The target is an acyl carrier protein from unclassified Nitrospirota.

Target sequence: MAVRRTAVHRPQQSAVASQVMEALGDYLNKDQRKLGATLSLREDLGLDSLAIIELLYRIEEAFDLSIPDEDLEKLQTVGDVIVYIEHTLGPKTSPAAAKLTKAKKRK

Starting nanobody, numbered sequentially along the chain: QVQLVESGGGLVQAGDSLRLSCAASGRTFSIYAMGWFRQAPGKERERVASIVLRSGRTDYADSVKGRFTISRDNAKRTLYLQMNTLKPEDTAVYYCAALTRSRAWYWGQGTQVTVSS

A model of the two together, with the target as the first chain:
């Protein structure tokens, strides 16, 4: 199986940002092209606390990451979510790519 | 692992008030957020109100803002929904729901609220 890497730079992570926009569009039943990083989850997308938490849990599963409880309420915009995921995944490229490359080194 | 039991539903007249309760038991320490949902005959279930237990942040559907109040007793594992100025369109089965940190949803059995004009 090919290892996937995320070559990230510039303000947009084409892979992560695209995946987040697609997941948001699917969850909200909205055209992902009408979504933007500056949109507020509450004010612009109309999500209440339960909807936001459920969305963020789906994101945890999709990206295989864990969002601490104290961070859940800090993610207020679509861009906040994208940046958070990028920062969480950035120290190790994709989990599959990083693990295959680094597993031969240790672990 | 979490059990939710609603109570307080009934038949009331338009303009009346009613308070719903939801007693939580089991592994309630894992609950991150709770809410009230309702489903009228022939309609989809909709969110009515929610509360994040850690911060106390509340959210309400537009149709109930200013009339309904969600709250939790500090010493209890009980969620409340105070419903004021009830209208016939509030008639529904009301469900208590909990979302845990382990990403599991738990639901109560529902309690009927009927508002006659």
């Amino acid at each position: 199986m090919a290892v996937r890497r995320t070559a990230v730079h510039r303000p947009q992570q084409s892979a992560v940002a695209s995946q987040v926009m697609e997941a948001l569009g699917d969850y909200l039943n909205k055209d992902q092209r009408k979504l933007g990083a500056t949109l507020s989850l509450r004010e612009d997308l109309g999500l209440d606390s339960l909807a936001i938490i459920e969305l963020l849990y789906r994101i945890e599963e999709a990206f295989d990451l864990s969002i601490p409880d104290e961070d859940l309420e800090k993610l207020q915009t679509v861009g906040d979510v994208i940046v958070y995921i990028e920062h969480t995944l950035g120290p190790k490229t994709s989990p599959a790519a990083a693990k295959l490359t680094k597993a031969k080194k240790r672990k | 692992q979490v059990q939710l039991v609603e109570s307080g539903g009934g038949l009331v007249q338009a303009g009346d008030s009613l308070r719903l309760s939801c007693a939580a038991s089991g592994r309630t320490f894992s609950i991150y957020a709770m809410g009230w949902f309702r489903q009228a005959p022939g309609k989809e279930r909709e969110r009515v109100a929610s509360i994040v237990l850690r911060s106390g942040r509340t959210d309400y559907a537009d149709s109930v803002k200013g009339r309904f109040t969600i709250s939790r007793d500090n010493a209890k594992r009980t969620l409340y929904l105070q419903m004021n100025t009830l209208k016939p369109e509030d008639t529904a089965v009301y469900y208590c729901a909990a979302l845990t940190r382990s990403r599991a949803w738990y639901w109560g059995q529902g309690t009927q609220v009927t508002v006659s004009s």

All structures and all shifts in binding described here are computational predictions, with no measurement to confirm them.

The first variant carries Y32R in CDR1. The starting nanobody cannot be placed reliably on the target, so its Tyr32 has no known partners. The variant outperforms it in silico and becomes the current lead. Arg32 forms a salt bridge with target Asp69, hydrogen-bonds to Tyr57 and lies against Leu72. A long cationic side chain probably suits this mix of acidic and nonpolar surface.

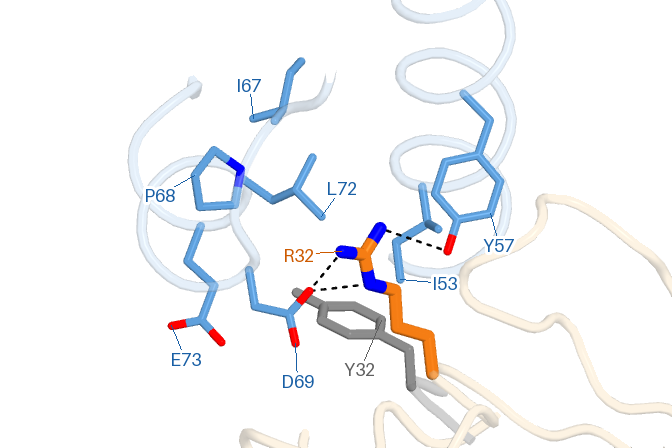
Y32R beside target Tyr57, Asp69 and Leu72, with the old side chain gray, the new one orange and target residues blue. Throughout, dashed lines are the polar contacts of just the one model drawn; the description keeps to bonds found in a majority of the models.

R54N replaces a CDR2 arginine that rests against target Asp69. The score is essentially unchanged, and the lead stays. Asn54 only grazes target Asp69 and Glu73, which suggests that the arginine contributes little despite its acidic neighbors.

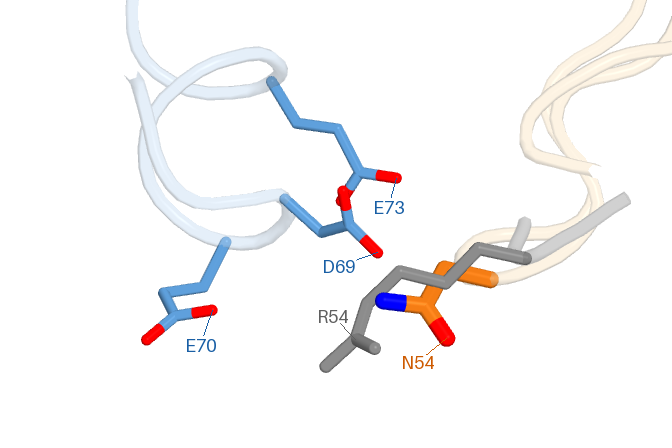
R54N with target Asp69, Glu70 and Glu73.

R54S exchanges the same arginine for serine. This variant scores above the current lead and replaces it. Ser54 hardly reaches target Asp69, so the benefit may come from reduced bulk.

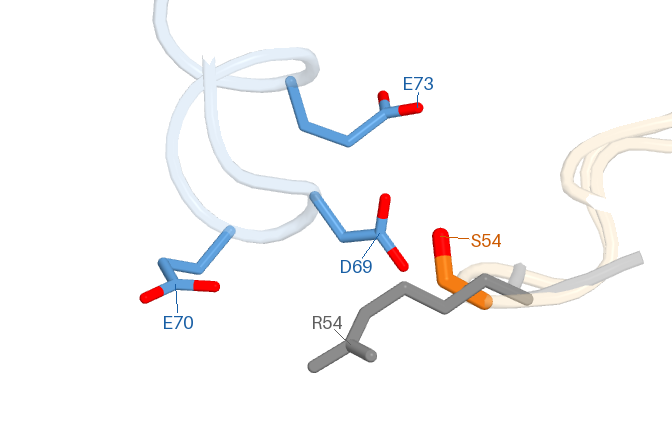
R54S with target Asp69, Glu70 and Glu73.

In CDR3, W105Y alters a tryptophan that contacts target Leu50 and Glu54 and hydrogen-bonds to the latter. The modelled interface deteriorates sharply. Tyr105 keeps both neighbors but lacks the hydrogen bond. That loss and the smaller ring may matter in this background, even though binder Ala33 and Leu99 gain contacts.

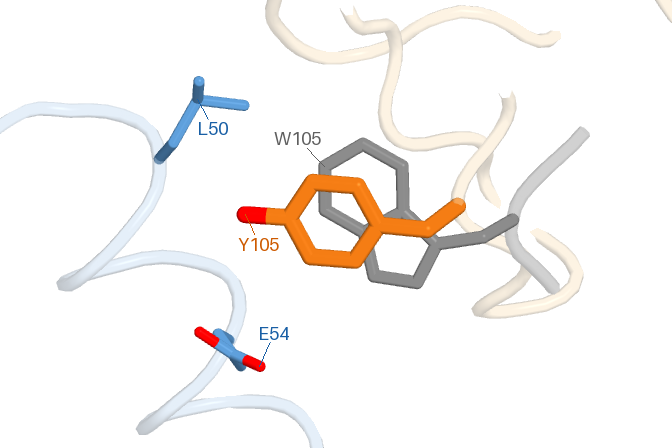
W105Y with target Leu50 and Glu54.

V52N changes a CDR2 valine that brushes target Ser49, Ile53 and Glu73. The variant is inferior by the score. Asn52 has the same faint contacts, while binder Arg32 loses touch with target Leu72. A polar amide is probably a poor neighbor for the hydrocarbon of Ile53.

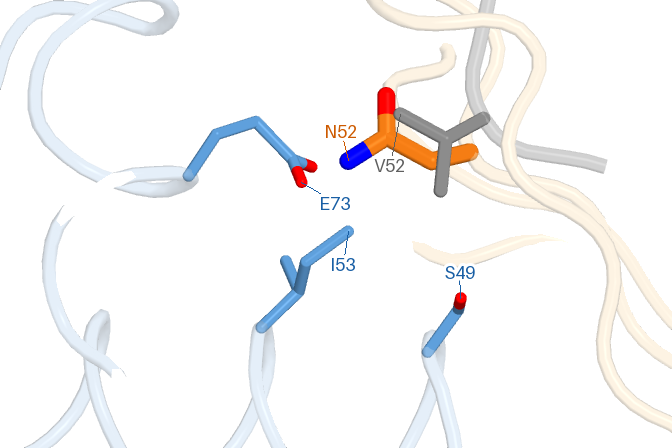
V52N with target Ser49, Ile53 and Glu73.

R103W affects a CDR3 arginine that lies against target Tyr57 and pairs with Glu60. It is predicted to destabilize the complex greatly. Trp103 contacts target Tyr57 and Arg58 and hydrogen-bonds to Glu61, but the salt bridge is gone, as are backbone hydrogen bonds involving binder Arg32 and Thr100. A bulky neutral ring seems to unsettle this acidic region.

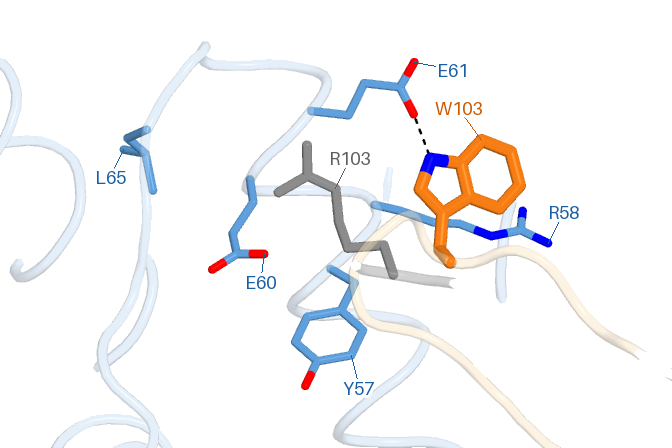
R103W with target Tyr57, Arg58, Glu60 and Glu61.

S54T adds a methyl group to the binder serine that skims target Asp69. The variant underperforms in silico. Thr54 presses closer to Asp69, and contacts appear elsewhere, so these changes do not explain the decline. Serine, the smallest residue tried here, remains the preferred one.

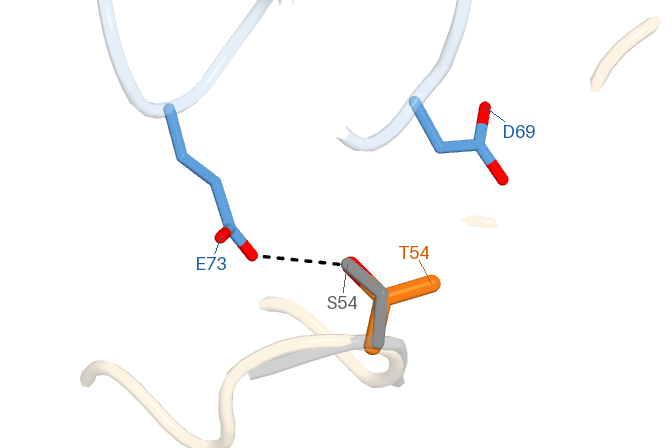
S54T with target Asp69 and Glu73.

R103K/W105Y changes two CDR3 residues together: the arginine paired with target Glu60 and the tryptophan beside target Leu50 and Glu54. The combination is superior by the score and becomes the current lead. Lys103 touches target Tyr57 without the salt bridge, and Tyr105 retains its two neighbors. Binder Ala33 gains contact with target Ser49 and Leu50, and binder Ser50 bonds to the Ser49 backbone. Since W105Y alone fares badly, its effect appears to depend on context, perhaps through a shift in how the nanobody sits. R103K is not tested alone.

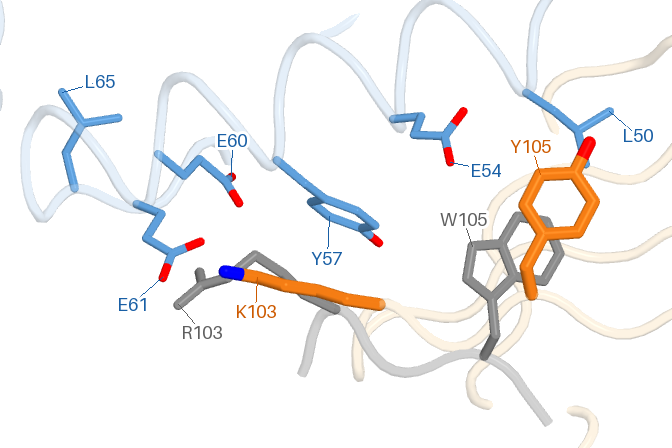
R103K/W105Y with target Leu50, Glu54, Tyr57 and Glu60.

R32M/S50T alters two hydrogen-bonding residues. Binder Arg32 engages target Tyr57, Asp69 and the Ile67 backbone, while Ser50 in CDR2 bonds to target Ser49. The variant scores far below the current lead, and the model finds no dependable arrangement. Methionine cannot reproduce the arginine's polar network, a plausible cause, but the threonine may also contribute.

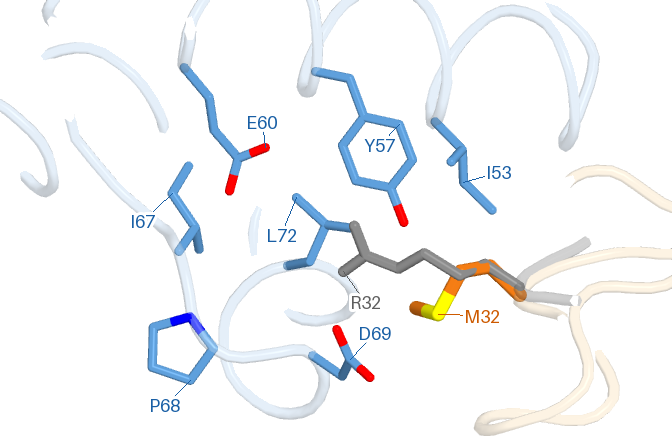
R32M with target Tyr57, Ile67, Asp69 and Leu72.

Y105I removes the binder ring lying against target Leu50 and Glu54. Predicted binding falls steeply, and the nanobody's placement becomes uncertain. A branched aliphatic side chain apparently cannot stand in for a broad aromatic face.

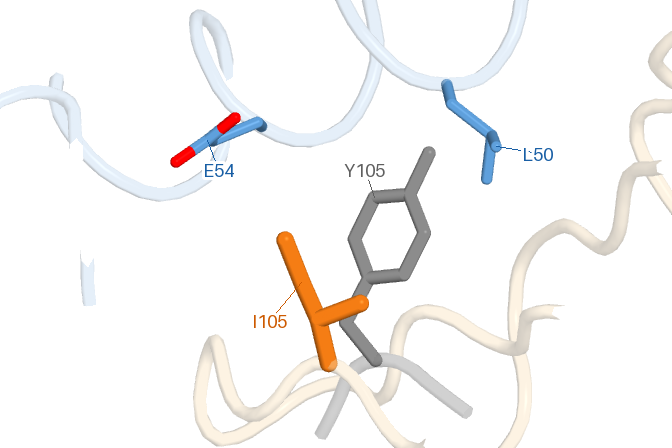
Y105I with target Leu50 and Glu54.

R57S shortens a CDR2 arginine that forms a salt bridge with target Glu73 and touches the like-charged Arg42. The variant is much inferior by the score, with no reliable docking geometry. The arginine's reach or charge seems to outweigh any repulsion from Arg42.

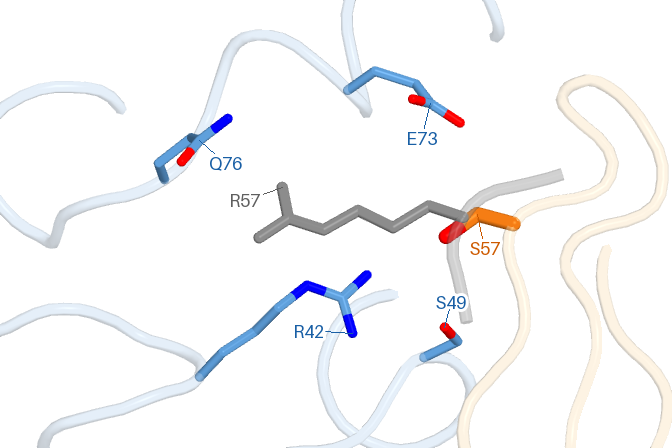
R57S with target Arg42, Ser49 and Glu73.

T100I changes a CDR3 threonine whose backbone hydrogen-bonds to target Tyr57. The modelled interface deteriorates markedly. Ile100 preserves that bond, so the local contacts offer no explanation. Farther away, binder Ala33 leaves target Ser49 and Leu50, and binder Ser50 loses its bond to the Ser49 backbone, hinting at a shifted fit.

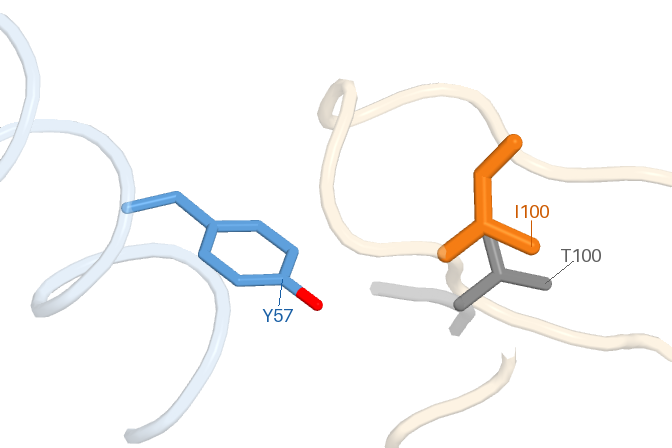
T100I with target Tyr57.

S50N enlarges the binder serine that makes hydrogen bonds to target Ser49, including its backbone. The variant scores below the current lead. Asn50 instead bonds to target Asp48 and touches Leu50, while binder Ala33 and Val52 lose their hold on Ser49. The larger side chain probably prevents a close approach.

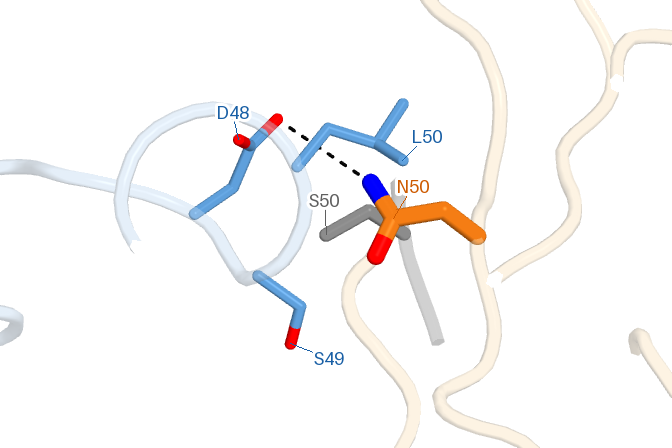
S50N with target Asp48, Ser49 and Leu50.

V52I/T58A/T100M spans CDR2 and CDR3. Binder Val52 touches target Ser49, Thr58 has no steady partner, and Thr100 bonds through its backbone to target Tyr57. Together the mutations are predicted to stabilize the complex, and all three pass into the current lead. Ile52 reaches target Ile53 as well as Ser49, whereas Ala58 and Met100 only graze Ser49 and Tyr57, respectively. Binder Ala33 also meets Ile53, and framework Arg47 pairs with target Asp48. Fuller burial of Ile53 may help, although no single mutation can be credited.

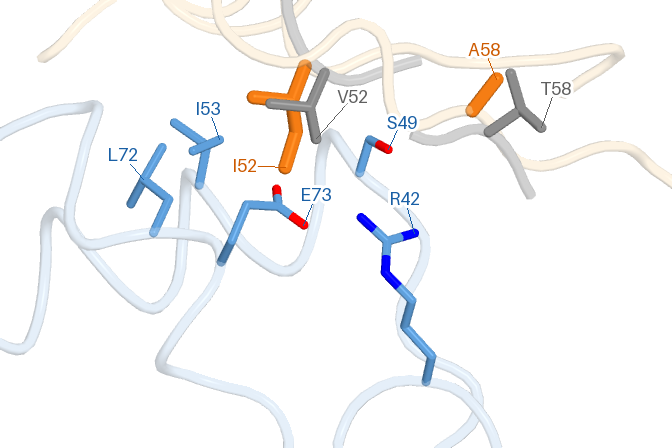
V52I/T58A with target Ser49, Ile53 and Glu73.

R32I/M100T replaces binder Arg32, which now bridges target Glu60 and Asp69, and Met100, which lightly contacts target Tyr57. The variant underperforms severely in silico and cannot be positioned with confidence. Earlier leads tolerate Thr100, so losing the arginine is the likelier cause, though the two effects are not separated.

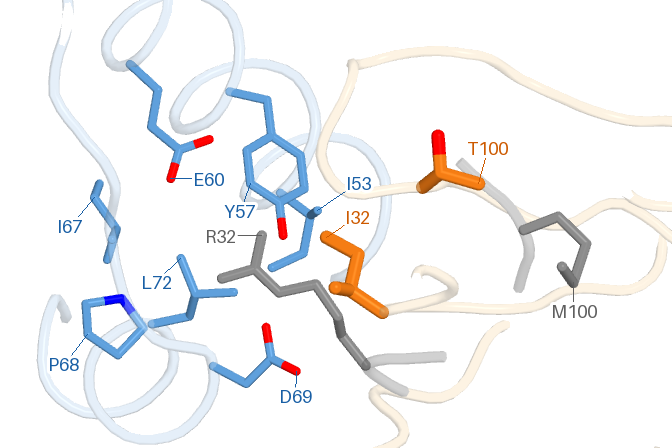
R32I/M100T with target Tyr57, Glu60 and Asp69.

R57K changes the binder arginine that now touches target Arg42 and bonds through its backbone to Ser49. The two designs score about level, and the lead is retained. Lys57 keeps both interactions. Given the result with serine, a long basic side chain seems sufficient here.

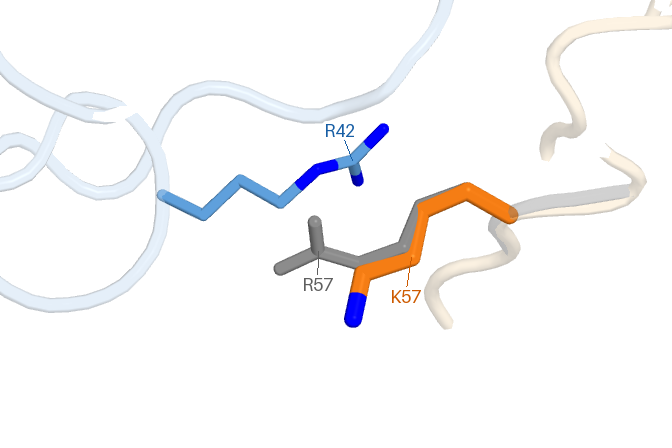
R57K with target Arg42, the old binder laid onto the new pose.

The best design overall carries Y32R/V52I/R54S/T58A/T100M/R103K/W105Y. It scores far above the start, and its interface is predicted with confidence.

Final sequence: QVQLVESGGGLVQAGDSLRLSCAASGRTFSIRAMGWFRQAPGKERERVASIILSSGRADYADSVKGRFTISRDNAKRTLYLQMNTLKPEDTAVYYCAALMRSKAYYWGQGTQVTVSS

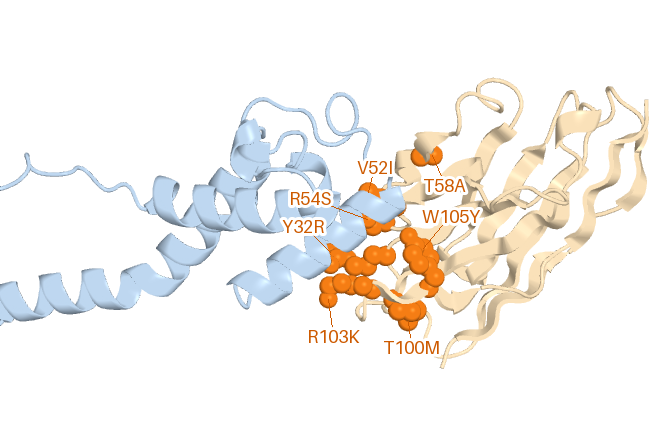
The final complex, with the target pale blue, the binder pale orange and side chains that differ from the start as orange spheres.

The predictions favor a binder that covers the target's helical patch of Leu50, Ile53 and Tyr57 with nonpolar groups and meets the surrounding acids with basic ones. Binder Ala33, Phe37, Ile52, Leu99 and Tyr105 supply the cover. Around them, binder Arg32 pairs with target Glu60 and Asp69, Arg101 with Glu60, Lys103 with Glu61 and Arg47 with Asp48. Binder Asp59 complements target Arg42, and binder Ser55 hydrogen-bonds to target Glu73.

Among the binder positions varied, the models prefer arginine at 32, arginine or lysine at 57 and 103, and serine at 50 and 54. Position 52 suits an aliphatic residue and 105 an aromatic one, with tyrosine succeeding only in designs that also have Lys103. The predictions argue against nonpolar replacements at 32, serine at 57, tryptophan at 103, asparagine at 50 or 52, threonine at 54, and isoleucine at 100 or 105. Additional contacts alone are no assurance of a better predicted fit.